Designing a nanobody against a DUF302 domain protein

How does a protein grip a surface that mixes bare backbone, oily side chains and charges? A strand edge needs hydrogen-bond partners, a hydrophobic patch needs covering, and a charge is costly to bury unpaired. Our target, a DUF302 domain-containing protein from Nitrososphaeria, presents all three.

The target sequence: MVENLTTNLKEIGFGVLGILDFQKIFQSKGLVFDRQYKLLEVCNPIAAKTILDSNPELGLMLPCTIAVYSDEGHTVISLAKPSSILSITSDDSFKQLGLEIETKLIQSIDKIK

The starting nanobody: QVQLVESGGGSVQAGGSLRLSCAASGSVSSFNSMGWFRQAPGKEREGVAALRVDTGTPYYANSVKGRFTVSLDNAKNTVYLQMNSLKPEDTALYYCAAAPKYSETENGVRSKIYWGQGTQVTVSA

Folding the sequences together gives this model.
């Protein structure tokens, strides 16, 4: 699924900057963690630059994250809403940008490929 | 909840054909998409074919284009995979997969992929 999702994201201008494989991380530390869990850091660089040019502190809210994990034999893909994250700013233009990003990201997770 | 039951696997010689079926519990109209994945021994599970339930638009992996056809029978709540011109490389456990439309959660947006138990396809030279 991660490879398929990465391909879908590239089609809409999003790169996967990194992947945190929590199952491997916890196993490497001797912790028992029986769930497959990967956290993807995804970024549209044009949108990210627009945000950081306006307010560099907003880098704390970037990149967007997508979780891919197992749940009772099923696969869950979960996206933190960019519109909700960016709504904490006082600049209403970032709320609209967040909605545009969110719409694109939803399309990438809403299909089997 | 959602149960997917595959059938139609078996052994066949190269050049042969098989038709896989996946019966869904409940109406397939509740799903956004359905499709087929496969996993050969020692390899990762890979997508084979899928379709959008609302439009019937199919998608195929390059390795199966022109040989495999995915289709849906809404009345029977069943998705099919017609596999023609089979090759030994097609030997794998074939899984049915289905995804409902995404849902909103308190913390975000979530999609879920339901899997069947799998049906074995073996293609001998």
């Amino acid at each position: 699924m991660v490879e398929n999702l990465t391909t879908n994201l590239k089609e809409i201008g999003f790169g996967v900057l990194g992947i945190l494989d929590f199952q491997k991380i916890f196993q490497s530390k001797g912790l028992v963690f029986d769930r497959q869990y990967k956290l993807l850091e995804v970024c549209n660089p044009i949108a990210a630059k627009t945000i950081l040019d306006s307010n560099p502190e907003l880098g704390l809210m970037l990149p967007c994250t997508i979780a891919v994990y197992s749940d009772e034999g099923h696969t869950v893909i979960s996206l933190a809403k960019p519109s909700s994250i960016l709504s904490i700013t006082s600049d209403d233009s970032f709320k609209q940008l967040g909605l545009e990003i969110e719409t694109k990201l939803i399309q990438s997770i809403d299909k089997i490929k | 909840q959602v149960q997917l039951v595959e059938s139609g696997g078996g052994s066949v010689q190269a050049g042969g054909s098989l038709r896989l079926s996946c019966a869904a519990s409940g109406s397939v109209s509740s799903f956004n998409s359905m499709g087929w994945f496969r996993q050969a021994p020692g390899k990762e599970r890979e997508g084979v074919a899928a379709l959008r339930v609302d439009t019937g638009t199919p998608y195929y992996a390059n390795s199966v284009k022109g040989r495999f056809t995915v289709s849906l029978d809404n009345a029977k709540n069943t998705v099919y995979l017609q596999m023609n011109s089979l090759k030994p490389e097609d030997t794998a456990l074939y899984y049915c997969a289905a995804a409902p439309k995404y849902s909103e959660t308190e913390n975000g947006v979530r999609s879920k992929i339901y899997w069947g138990q799998g049906t074995q396809v073996t293609v001998s030279a």

Numbering runs sequentially along each chain, without an antibody scheme. Every structure and outcome here is a computer prediction, and nothing has been measured.

At the start, the nanobody's CDR3 pairs its backbone with the target strand at Thr75, Ile77 and Leu79, while CDR1 reaches target Asp110 and Ile112. Each mutant is compared with the baseline, the best design so far. The residues we change always belong to the nanobody.

Mutant 1 is N32Q+A98S+I113L. Asn32 hydrogen-bonds to target Asp110, Ala98 grazes target Ile112, and Ile113 lies against target Met1 and Thr75. Predicted affinity falls sharply. No reliable complex emerges, so we cannot tell which of these modest changes matters.

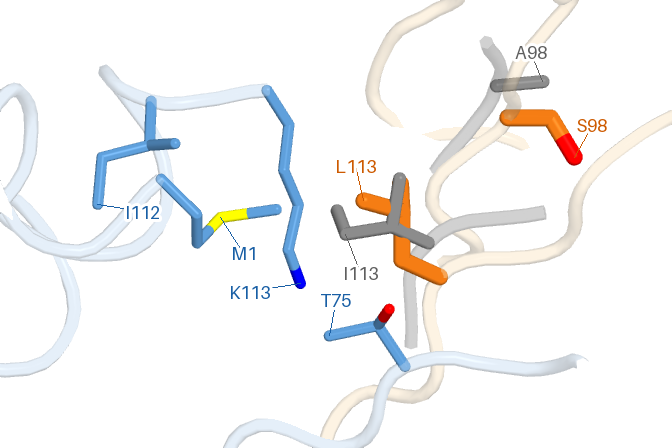
I113L and A98S near target Met1, Thr75 and Ile112, with old side chains gray, new ones orange and target residues blue. Dashes in these pictures mark polar contacts in a single prediction; the text goes by what most predictions agree on, which may be fewer bonds.

Mutant 2 is S33Y+K112Y. Ser33 touches target Ile112 and bonds to its backbone, while Lys112 forms a salt bridge with target Asp71. The result is a large predicted loss, with no dependable binding position. Tyrosine cannot replace that charge pair, and may also crowd position 33.

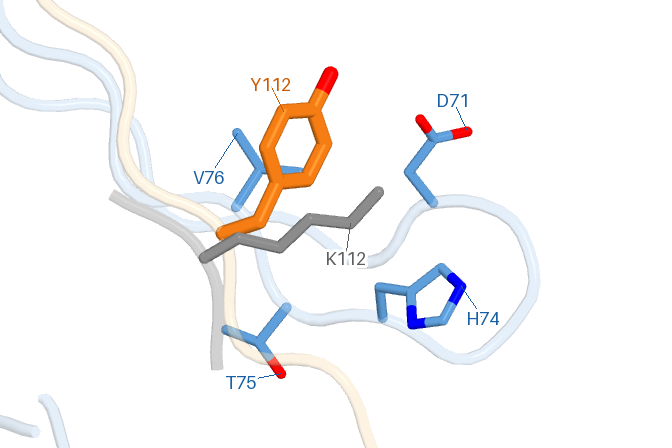
K112Y beside target Asp71, His74, Thr75 and Val76.

Mutant 3 is S33R+M34P+R110S. Ser33 sits against target Ile112, Met34 brushes it, and Arg110 covers target Val76. This mutant is predicted to bind far more weakly, and its placement is uncertain. Proline removes a backbone hydrogen-bond donor and might distort CDR1, though either other change could be responsible.

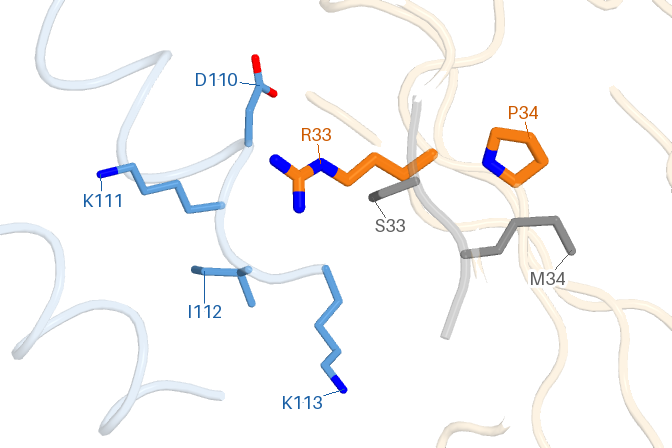
S33R and M34P near target Asp110 through Lys113.

Mutant 4 is R52Y+K101R. Both original residues make only glancing contact with target Asp110. The pair is predicted to impair binding severely, leaving no trustworthy pose. Such light contacts explain little, although removing a positive charge near an aspartate may contribute.

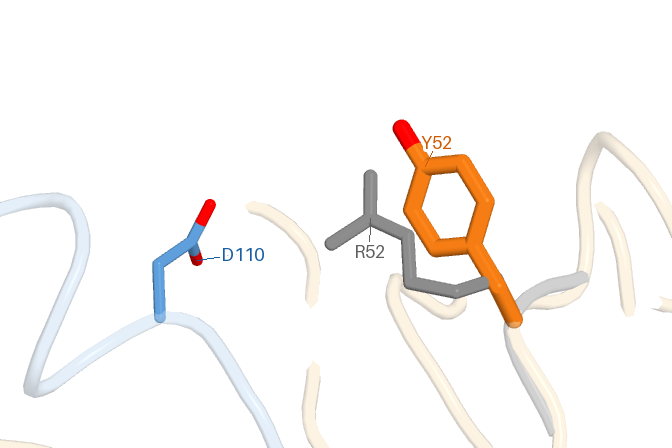
R52Y near target Asp110, with the mutant laid onto the earlier design's pose.

Mutant 5 is G35Y+E104W. Gly35 lies at the fringe of target Ile112, and Glu104 forms a salt bridge with target Lys81. Predicted affinity drops steeply, and the model cannot place the nanobody with confidence. Plausibly, the charge pair is missed, or a ring cannot fit where glycine stood.

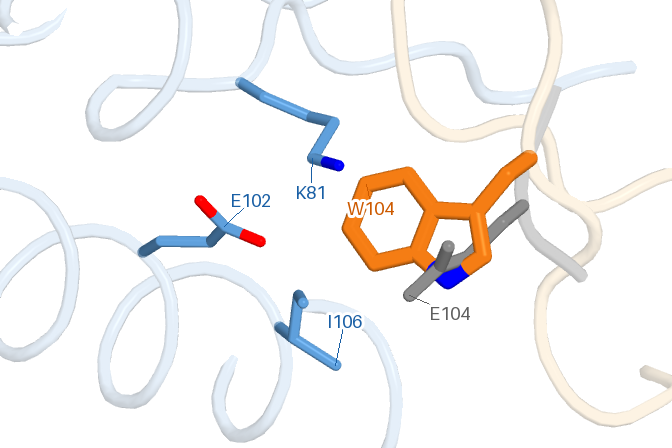
E104W beside target Lys81, Glu102 and Ile106.

Mutant 6 is A99L+E106P+S111F. Ala99 touches target Ile112, Glu106 has no lasting partner, and Ser111 pairs with target Ile77 through backbone alone. We get a predicted gain, and this becomes the baseline. Phe111 keeps the backbone bond and nestles among target Ile77, Ile106, Ile109 and Asp110. Leu99 spans target Asp110 and Ile112, while Pro106 has no steady contact. Nearby, nanobody Arg52 gains a salt bridge to target Asp110, and Ser33 shifts its hydrogen bond to that aspartate's backbone. Burying the isoleucines between strand and helix probably helps, but no change is tested alone.

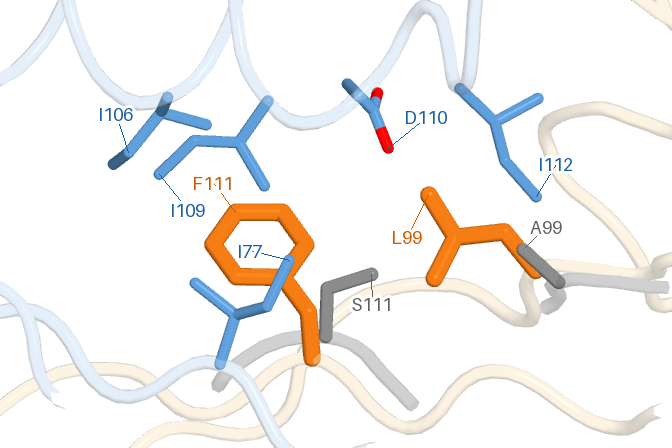
S111F and A99L among target Ile77, Ile106, Ile109, Asp110 and Ile112.

Mutant 7 is L99A+N107D+F111S. Leu99 and Phe111 make the contacts we just saw, and Asn107 skims target Leu79 through Lys81. The combination is predicted to be very harmful, and no convincing complex forms. That fits a need for the two hydrophobic side chains, though the added aspartate clouds the comparison.

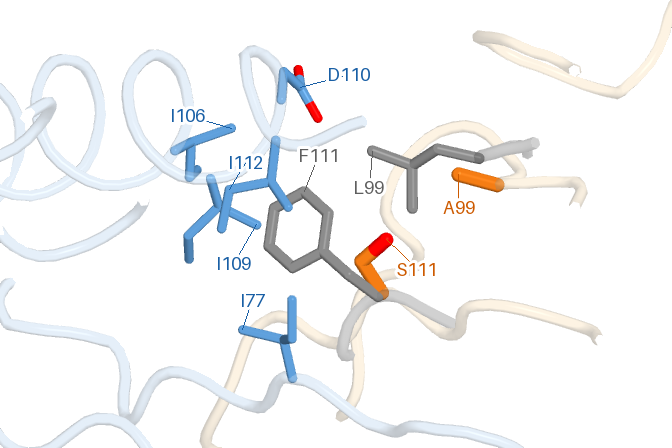
F111S and L99A near target Ile77, Ile106, Ile109, Asp110 and Ile112.

Mutant 8 is S33D+Y59V. Ser33 bonds to the backbone of target Asp110, and Tyr59 rests against target Lys111 and Lys113. Binding is predicted to be much weaker, with the pose unresolved. Aspartate may repel target Asp110, and valine offers the lysines less surface than a ring does.

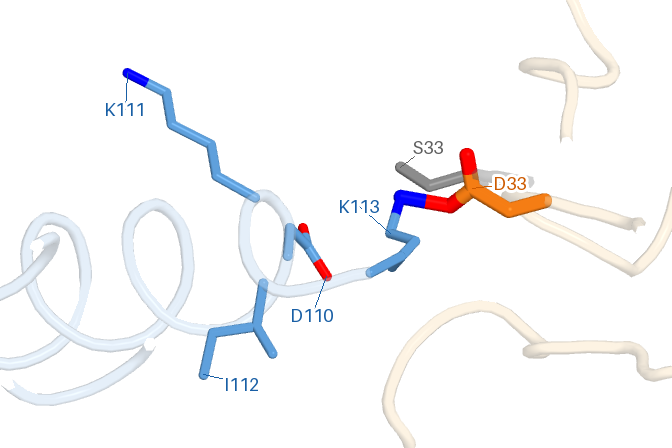
S33D near target Asp110 through Lys113.

Mutant 9 is A97Y+I113M. Ala97 only just reaches target Ile112, while Ile113 contacts target Met1, Thr75 and Ile112. A large predicted loss follows. Tyr97 gains a hydrogen bond to the backbone of target Ile112, but nanobody Met113, Ser33 and Phe37 all lose their packing against that residue. One new bond apparently cannot repay the disturbance around this isoleucine.

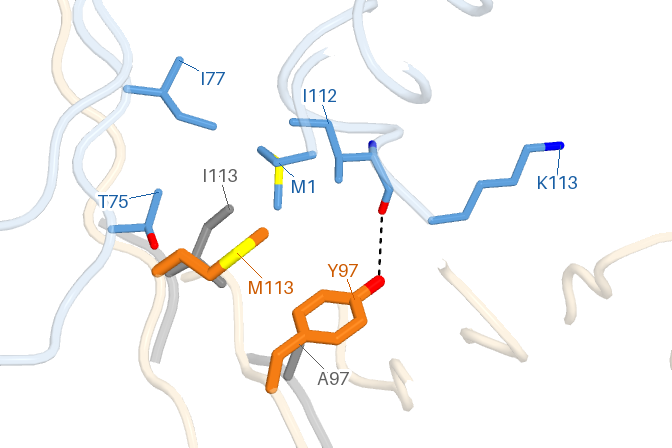
I113M and A97Y near target Met1, Thr75, Ile77, Ile112 and Lys113.

Mutant 10 is Y59N+Y102R+F111Y. Tyr59 meets target Lys111 and Lys113, Tyr102 leans on target Ile106, and Phe111 fills the isoleucine patch. Predicted affinity plunges, and no clear pose remains. All three positions become more polar, which may suit these packing roles poorly.

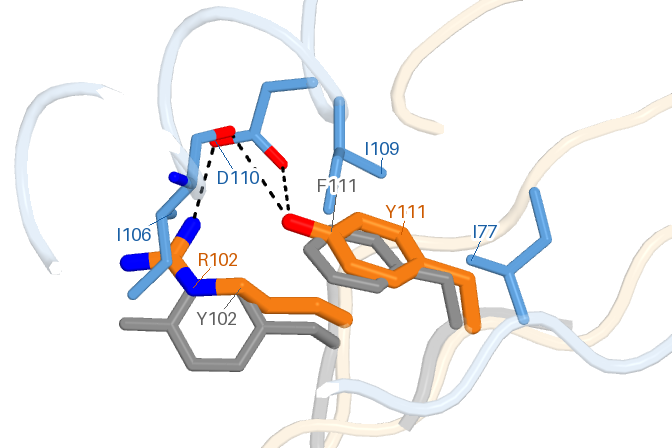
F111Y and Y102R near target Ile77, Ile106, Ile109 and Asp110.

Mutant 11 is S33T+Y102K+F111Y. Ser33 contacts target Asp110 and Ile112, while Tyr102 and Phe111 share target Ile106. These changes are predicted to impair binding greatly, without a credible complex to inspect. A charge and a hydroxyl may both be unwelcome beside that isoleucine.

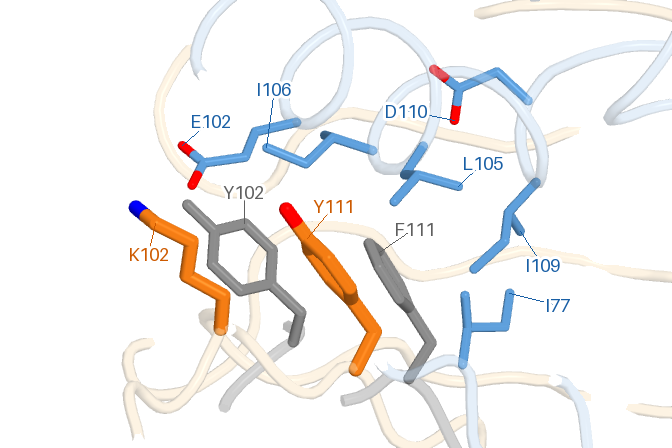
F111Y and Y102K near target Ile77, Ile106, Ile109 and Asp110.

Mutant 12 is E104D+G108A+R110L. Glu104 pairs with target Lys81, Gly108 brushes target Leu79 through Lys81, and Arg110 lies over target Val76. The mutant is predicted to bind more weakly. Asp104 keeps the salt bridge, Ala108 stays peripheral, and Leu110 touches target Ser78 instead. Nanobody residues 105 to 107 gain backbone hydrogen bonds, but its Ile113 slips off target Ile112. The lost packing may outweigh those bonds.

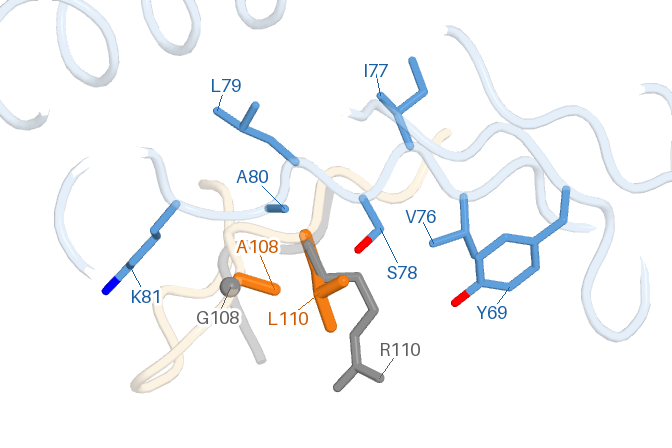
R110L and G108A along target Val76 through Lys81.

Mutant 13 is S33G+F111Y+Y114E. Ser33 touches target Asp110 and Ile112, Phe111 sits among the isoleucines, and Tyr114 lies against target His74. The predicted loss is severe, and the pose unreliable. Every mutant carrying Tyr111 fares this way, suggesting a buried hydroxyl is costly, though other changes always accompany it.

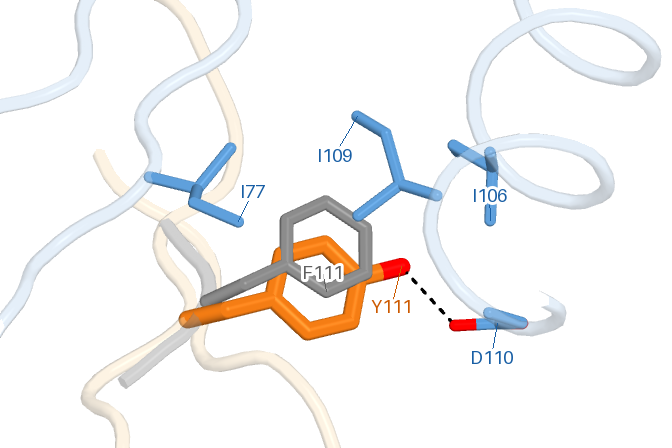
F111Y among target Ile77, Ile106, Ile109 and Asp110.

Mutant 14 is S33N+A50Q. Both original residues touch target Ile112, and Ser33 also bonds to the backbone of target Asp110. Predicted affinity falls. Asn33 preserves both contacts, and Gln50 adds a bond to the backbone of target Ile112, but nanobody Phe111 loses target Ile77. The larger side chains may nudge the interface out of alignment.

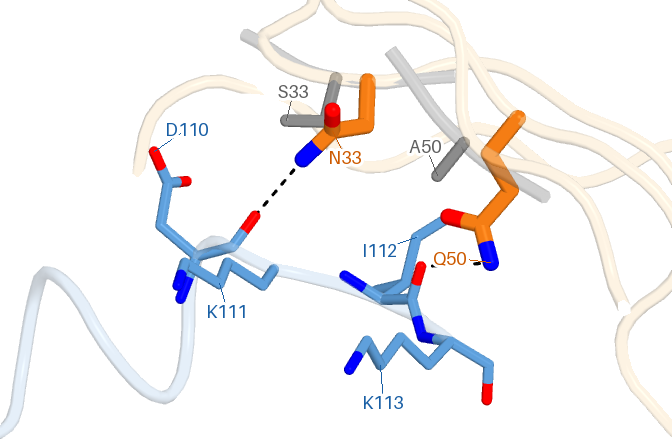
S33N and A50Q near target Asp110 through Lys113.

Mutant 15 is A97M+E104Y. Ala97 grazes target Ile112, and Glu104 holds target Lys81. The pair is predicted to be highly harmful, and docking is inconclusive. As in mutant 5, the salt bridge's acid is gone and a small residue near target Ile112 grows, so either could be the cause.

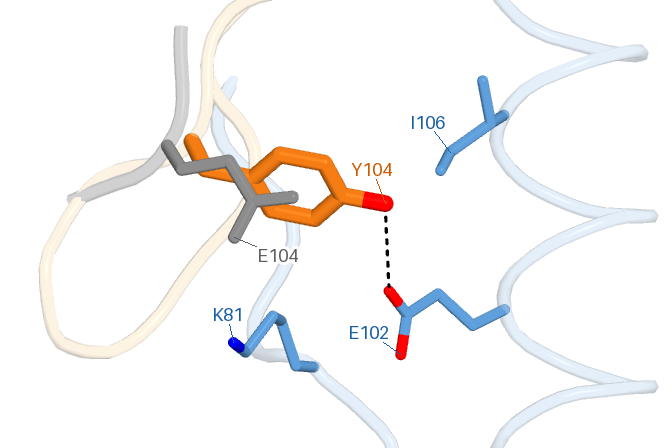
E104Y beside target Lys81, Glu102 and Ile106.

Mutant 16 is S33T+A50L. Ser33 and Ala50 both flank target Ile112. This mutant is predicted to bind much more weakly. Thr33 has no lasting contact, Leu50 meets target Lys113 instead, and nanobody Leu99 and Ile113 both lose target Ile112. Extra bulk seems to displace that isoleucine from its seat.

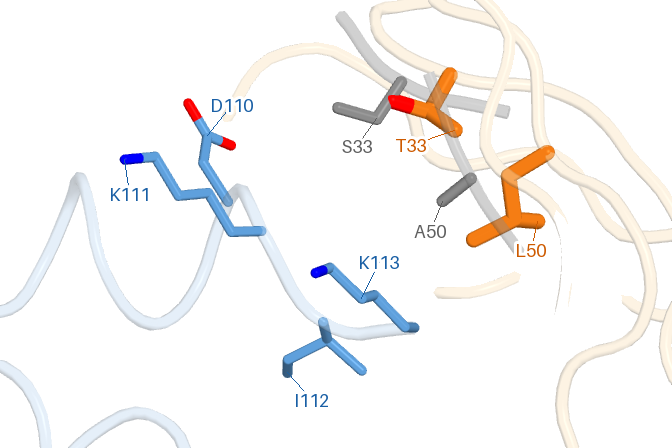
A50L and S33T near target Asp110 through Lys113.

Mutant 17 is A50S+G108V. Ala50 touches target Ile112, and Gly108 skims target Leu79 through Lys81. Predicted affinity rises, and both changes join the baseline. Ser50 keeps the isoleucine contact and adds a hydrogen bond to the backbone of target Lys111. Val108 remains peripheral, while nanobody Glu104 gains packing against target Lys81. Serine probably supplies a bond without the bulk of glutamine or leucine, though Val108 may share the credit.

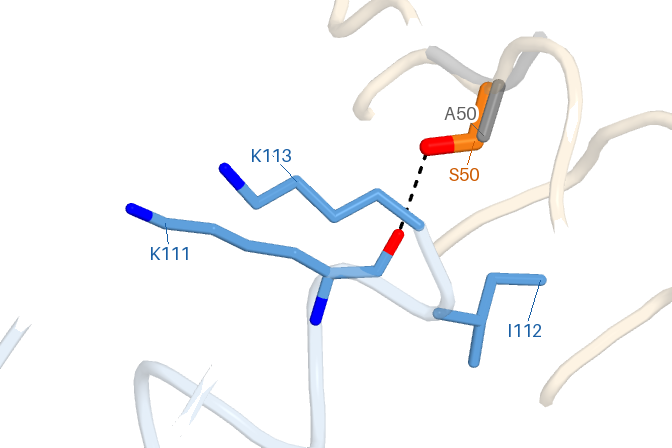
A50S beside target Lys111, Ile112 and Lys113.

The best design overall carries A50S+A99L+E106P+G108V+S111F. It is predicted to bind far more tightly than the starting nanobody, with a confidently modelled interface.

Its sequence: QVQLVESGGGSVQAGGSLRLSCAASGSVSSFNSMGWFRQAPGKEREGVASLRVDTGTPYYANSVKGRFTVSLDNAKNTVYLQMNSLKPEDTALYYCAALPKYSETPNVVRFKIYWGQGTQVTVSA

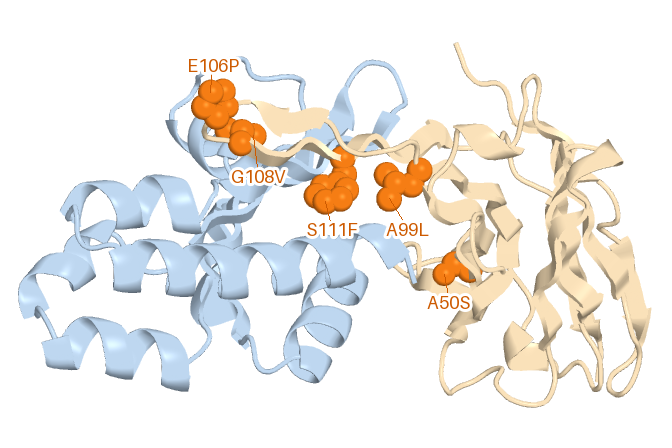
The final complex, with the target pale blue, the nanobody pale orange, and side chains that differ from the start as orange spheres.

So what does this target want? The predictions favor a CDR3 whose residues 109, 111 and 113 pair their backbone with target Leu79, Ile77 and Thr75. They favor phenylalanine at nanobody position 111 against the isoleucine patch, with Tyr102 beside it. Around target Ile112, they favor the nanobody's hydrophobic Phe37, Leu99 and Ile113, together with small serines at 33 and 50 that can bond to nearby target backbone.

At the rim, the favored design matches charges: nanobody Arg52 with target Asp110, Glu104 with target Lys81, and Arg110 and Lys112 with target Asp71. Its Tyr59 lies against target Lys111 and Lys113, and its Tyr114 and Trp115 against target His74.

The predictions argue against extra bulk at nanobody positions 33, 35, 50 and 97, against hydroxyls or charges in the isoleucine patch, and against trading salt bridges for aromatic rings. Because the changes always come in groups, each preference remains an inference.